The starting design was a 92-residue minibinder sitting against a Bicehmovirus coat protein.

Target: MAVSDPLVITIAGNAKNLNKINQDSYGSEFLLRETLQEIRAKIRHSTTKADANGVVYDRHNCEVTVTVFATPSVPEYHDKFYFVMERKASQTDVDMPDAVADLMIASTDAFLLKLNTWQT

Starting binder: SDPDERIHIEMDLQNPANFLQMLQAMAQMFALMVEELREQAPPGDDDDDDSPAELPVEIRFEDGDEFQPLVDEFQRAMQRALEAWQRRRRRS

Co-folded model of the target and the binder:
Amino acid sequence: MAVSDPLVITIAGNAKNLNKINQDSYGSEFLLRETLQEIRAKIRHSTTKADANGVVYDRHNCEVTVTVFATPSVPEYHDKFYFVMERKASQTDVDMPDAVADLMIASTDAFLLKLNTWQT
Amino acid sequence: SDPDERIHIEMDLQNPANFLQMLQAMAQMFALMVEELREQAPPGDDDDDDSPAELPVEIRFEDGDEFQPLVDEFQRAMQRALEAWQRRRRRS
């Protein structure tokens, strides 16, 4: 699919512009290397093998890894998320994924508000 | 039974203090992918969606269970929204 180049992800309130470093018929890879960290995103599309009932899913996954480089006092570490969407090939709408996206946003905002209230 | 859609979410955080910013980044990437899929989907009035959707969520911290209550709250909110969405779909 035609994900923008650069891919923009906001992390800790800062827009991060990841440049496409690889692309094929099944996906793309994006990278931003900064002085103190790097951010890598991988997006892949495939199909599952038919299961015992003959059902095939379209498979879409996204993995983002933030690698924070070592300092003299802290070893290098990384934080990663990924998600996989599997949808029957006959599925024609995105209502369920859209509801999940809306919920992720709403739950994140609620957590931020709760933390501010707790600290104040 | 075979759900129409399965969405699997995982986080592996070596620094648990980054949980909220990684969750925000994931929400952005997920919304982006949903929009890409919407652009490919034809408009349709398919209403054969009695099959349940699955939404397994796993979030792991290398060093701390102190954030587990936030994870549990997030997982419960996601499950409640999925159930609410399923109810709305039956009425439409």

The binder's first strand paired with the target's K80–E86 strand. Its first helix lay between the target's sheet and helical region, and its second helix covered more of that region. All structures and binding outcomes here came from a model, and none was measured. Swaps always refer to the binder, and the parent is the best design so far.

## Round 1: L13P, M33T

Strand residue L13 rested on target D79, and first-helix M33 on target H60, F83 and M85. Owing to these swaps, the predicted complex weakened sharply. No reliable binding arrangement emerged. Proline lacks a backbone NH and may have distorted the pairing strand, though the polar threonine could also have contributed.

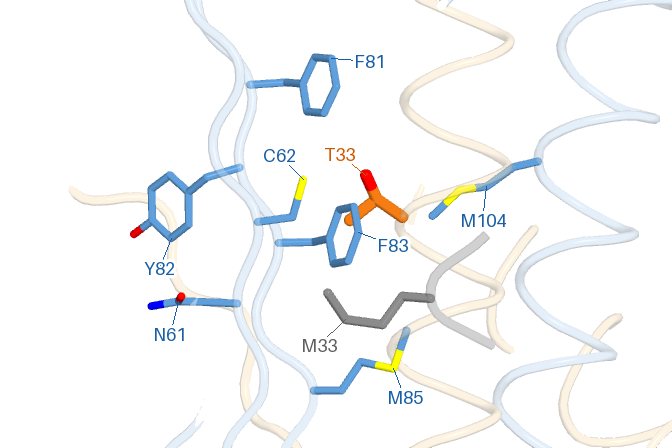
M33T overlaid on the parent's pose near target F83 and M85, with the old side chain gray, the new orange and target residues blue. The close-ups each come from a single predicted structure, whose polar contacts are dashed; the text counts only contacts that most of the models share.

## Round 2: R6L, A41M, R88Q

Strand residue R6 touched target Y57 and held target E86 by backbone pairing and a salt bridge. A41 grazed target T92, and R88 had no steady partner. Computed scoring placed the variant far below the parent, without a trustworthy pose. Losing the salt bridge was a plausible cause, but was not tested alone.

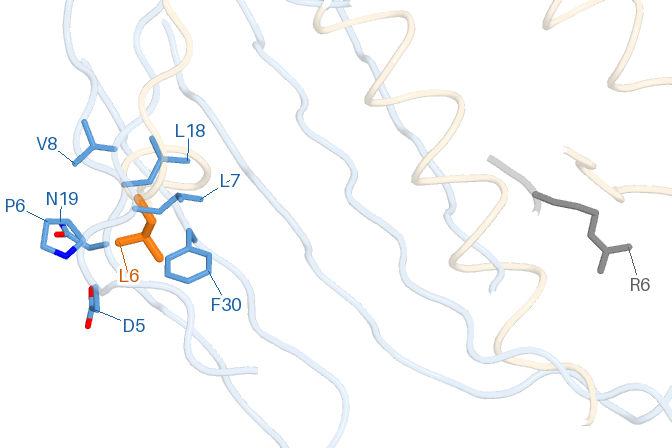
R6L overlaid on the parent's pose, with target D5, P6, L7 and V8.

## Round 3: D2A, L20I

Loop residue D2 hydrogen-bonded to target N53, touched V55 and sat near the like-charged D51. First-helix L20 met target F111 and L112. The variant probably bound about as strongly, and the parent stayed. A2 kept only a backbone bond to target K88, while I20 added target L115. Relief from repulsion may have offset the lost contacts.

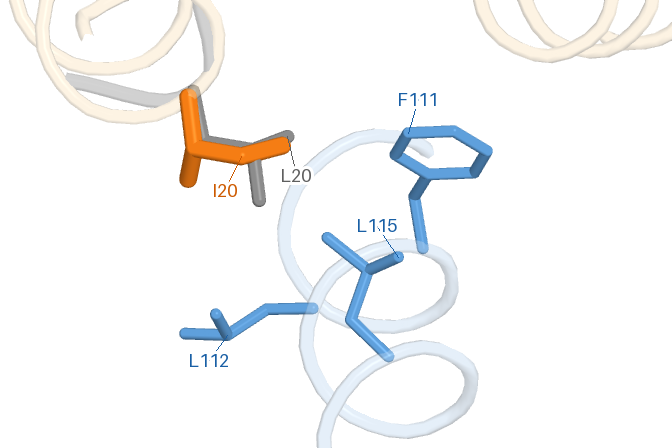
L20I with target F111, L112 and L115.

## Round 4: Q14M, N15Q, A31V

Loop residues Q14 and N15 made a hydrogen-bond network with target Y77, H78 and D79, while A31 brushed target A101. These swaps were expected to lower affinity greatly. The model could not settle on a complex. Methionine cannot replace an amide's hydrogen bonds, and valine might have crowded the helix face, so either could have mattered.

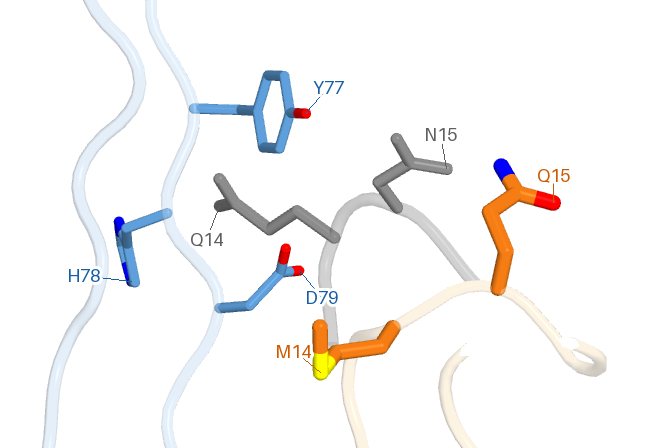
Q14M and N15Q overlaid on the parent's pose, with target Y77, H78 and D79.

## Round 5: L13E, L37P

L13 leaned on target D79, and first-helix L37 on target H60 and M85. With this pair, the predicted association deteriorated badly, and the binder's placement became uncertain. Both swaps offered an explanation: glutamate put an acid beside an acid, and proline tends to break helices.

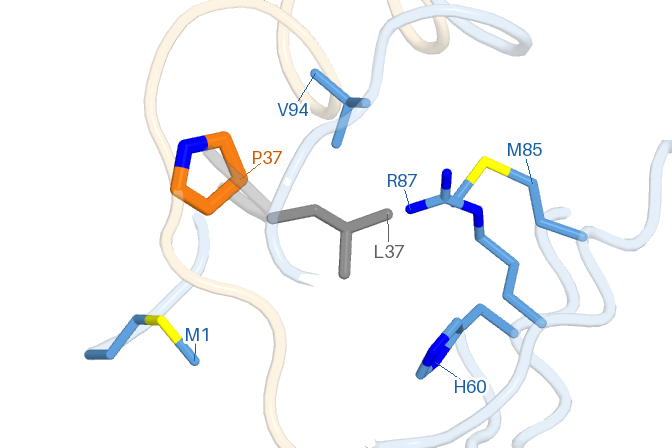
L37P with target H60, M85 and V94.

## Round 6: E5D, F30L, W85E

E5 formed a salt bridge with target R87 and touched Q91, M96 and P97. F30 nestled among target F83, M85, P97, V100, A101 and M104, and second-helix W85 covered target D95, M96 and A99. Per the model, the swaps probably left recognition intact, and they were not kept.

D5 retained the bridge, L30 still reached target F83, V100 and A101, and E85 hardly made contact. Keeping the acid and a hydrophobic core residue apparently sufficed, although the contacts did not explain why losing tryptophan cost so little.

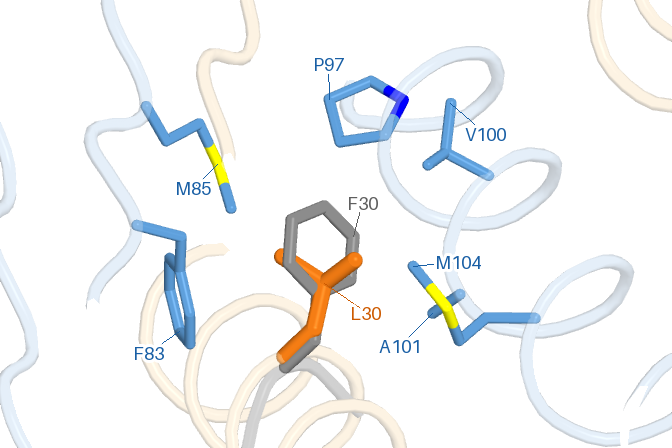
F30L among target F83, M85, P97, V100, A101 and M104.

## Round 7: A25M, E36R, M78F

A25 faced target F81, E36 skimmed the target's first three residues, and second-helix M78 touched target M104. Owing to this trio, the modelled complex became much weaker, with no dependable pose. Methionine may have been too large for alanine's space, but the charge reversal and added ring left the cause open.

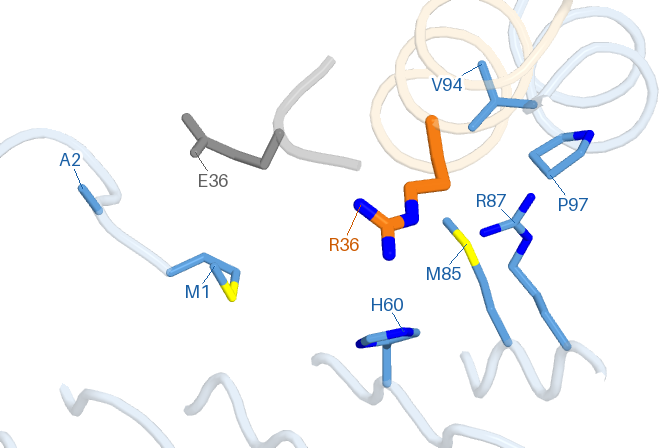
E36R overlaid on the parent's pose, with target M1, A2 and R87.

## Round 8: M33V, L70F, M78V

M33 contacted target H60, F83 and M85. On the second helix, L70 grazed target F111 and M78 met target M104. Scoring put predicted binding level with the parent, which remained in place. V33 kept only target F83, F70 settled against F111, and V78 just brushed L103. Since valine and threonine are similar in size, shortening position 33 probably did not by itself explain round 1.

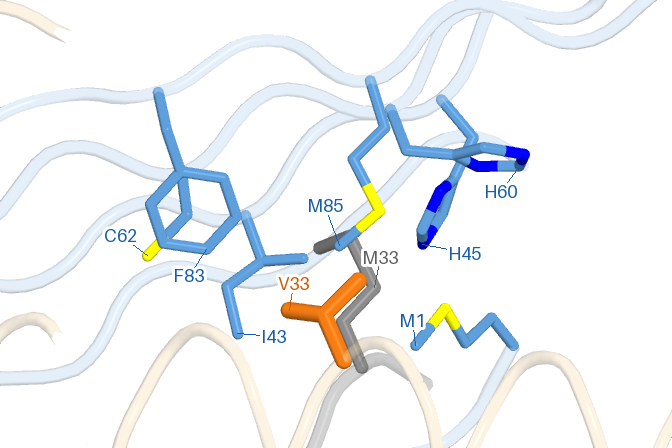
M33V with target H60, F83 and M85.

## Round 9: M26K, E36M, L55I

First-helix M26 lay against target F81, F83 and M104. E36 lightly met the target's N-terminus, and loop residue L55 touched target V100. The variant probably bound far less strongly, and no convincing complex formed in the model. Burying lysine in that hydrophobic patch seemed the likeliest problem, though E36 had also changed in round 7.

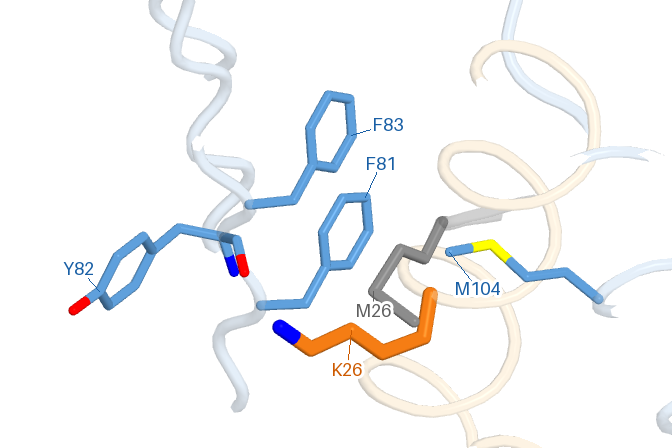
M26K overlaid on the parent's pose, with target F81, F83 and M104.

## Round 10: D12F, A53R

D12 paired with target K80 through the backbone, and loop residue A53 touched target M96. The swaps were expected to leave affinity about the same, so the parent stood. F12 preserved the pairing, which needs no particular side chain. R53 had no steady partner, suggesting that the alanine's contact was dispensable.

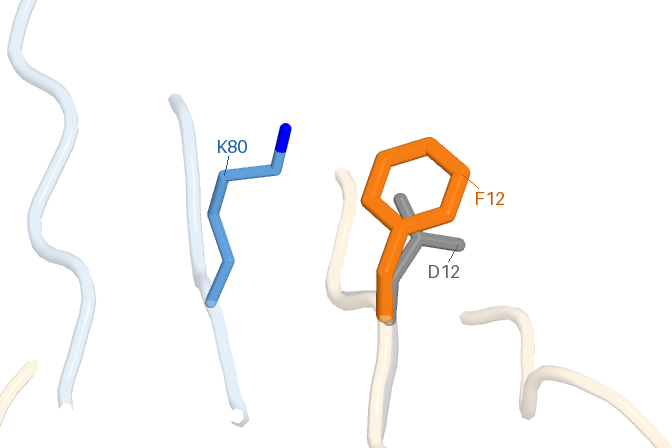
D12F beside target K80.

## Round 11: F19W, A53G

First-helix F19 rested against target F111, and A53 against target M96. With these swaps, the association seemed to deteriorate severely in the prediction, leaving no credible pose. Position 53 had already given up its contact harmlessly, so tryptophan's bulk was the stronger suspect, although glycine might have loosened the loop.

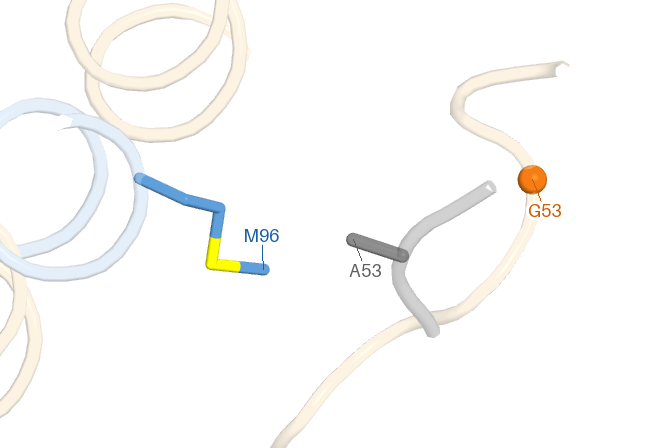
A53G overlaid on the parent's pose, with target M96.

## Round 12: L13M, L23Y

L13 contacted target D79, and first-helix L23 contacted target T108. Per the model, the pair probably enhanced recognition, and this variant became the parent.

M13 kept the D79 contact. Y23 touched target M104 as well as T108, and hydrogen-bonded to the M104 backbone. Tyrosine can cover a helix surface while bonding through its hydroxyl, which plausibly helped, but neither swap was tested alone.

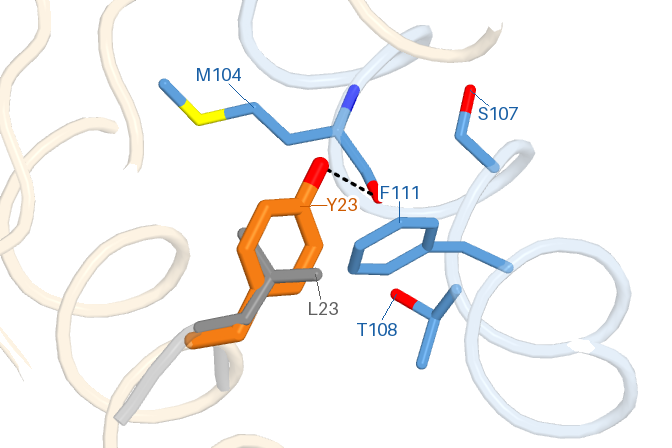
L23Y with target M104, S107, T108 and F111.

## Round 13: D2R, Y23R, M26F

D2 sat by target D51, N53, V55 and K88. Y23 held target M104 and T108, and M26 now touched only target F81. Owing to the three swaps, the predicted complex weakened, and the parent was retained.

R2 merely brushed target Y57, and binder P3 and R6 lost their contacts with it. R23 bonded to target T108 and reached L112 but gave up M104, while F26 met target F81, F83 and M104. The losses at the N-terminus and position 23 may have outweighed the ring's added contacts.

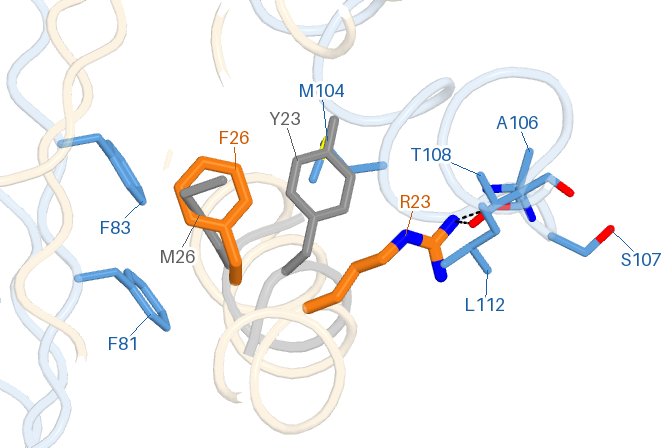
Y23R and M26F with target F81, F83, M104, T108 and L112.

## Round 14: A27R, D63V, M78F

First-helix A27 touched target M104, loop residue D63 had no steady partner, and M78 now lay on target L103. Computed scoring placed the variant above the parent, and all three swaps were carried forward.

R27 stretched along target M104 and I105 to hydrogen-bond with T108. F78 covered target V100, L103 and M104, while V63 stayed clear. A fuller grip on the target's helix was the likely reason, with the credit undivided. M78F's presence here suggested that its companions had caused the drop in round 7.

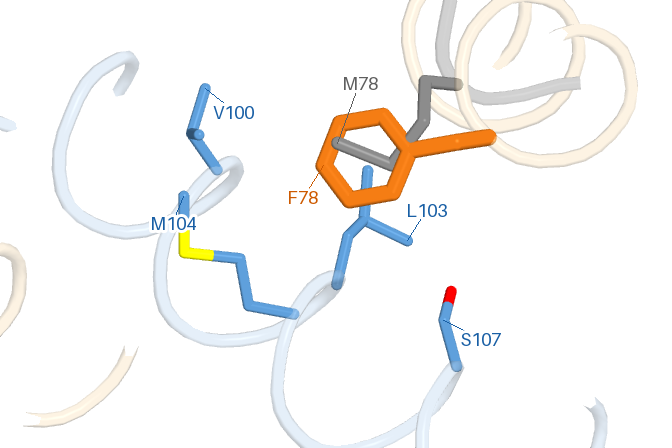
M78F with target V100, L103, M104 and S107.

## Round 15: R6K, E10I, V57F

R6 held target Y57 and E86, E10 bonded to target Y82 by backbone and side chain, and second-strand V57 touched target M96. The variant probably bound much more weakly, and could not be positioned reliably. Lysine preserved the charge, so arginine's shape may have mattered, but a lost Y82 bond or crowding by phenylalanine would also fit.

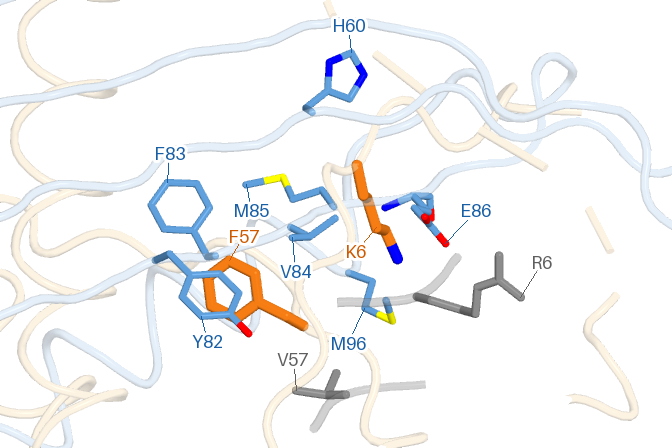
R6K and V57F overlaid on the parent's pose, with target Y82, E86 and M96.

## Round 16: N15K, D45A

N15 hydrogen-bonded to target Y77 and, through its backbone, to D79. Loop residue D45 had no steady partner. These swaps were expected to leave affinity intact and were not adopted. K15 lost the Y77 bond but still lay against the ring and kept the backbone bond, while A45 grazed target T92. That suggested N15's amide was not the main loss in round 4.

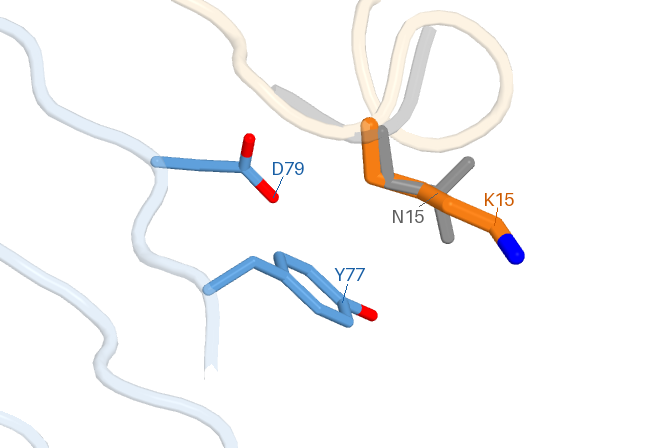
N15K with target Y77 and D79.

## What the target favored

The best design came from round 14 and carried L13M, L23Y, A27R, D63V and M78F. It had a confidently modelled interface and was predicted to bind better than the start.

Final binder: SDPDERIHIEMDMQNPANFLQMYQAMRQMFALMVEELREQAPPGDDDDDDSPAELPVEIRFEVGDEFQPLVDEFQRAFQRALEAWQRRRRRS

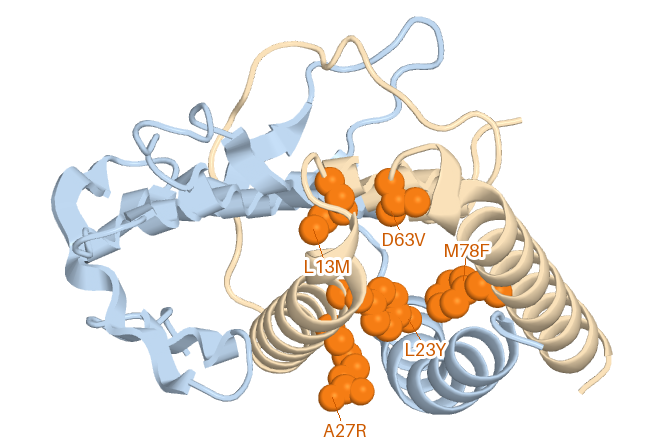
The final complex, with the target pale blue, the binder pale orange and the changed side chains as orange spheres.

The predictions favored an unbroken binder strand paired with target K80–E86, with an acid at 5 for target R87, arginine at 6 for target E86, and Q14 bonding at the far end. They favored hydrophobic side chains at binder 22, 26, 29, 30 and 33 over the sheet around target F81 and F83, with smaller ones tolerated at 30 and 33. Both gains came with larger side chains facing the target's V100–T108 helix: tyrosine at 23, then arginine at 27 with phenylalanine at 78.

The predictions argued against proline in the pairing strand or first helix, an acid at 13, a charge at 26, extra bulk at 19 or 25, and replacing R6 or E36. Each was seen only alongside other swaps, so these remained cautions and not isolated effects.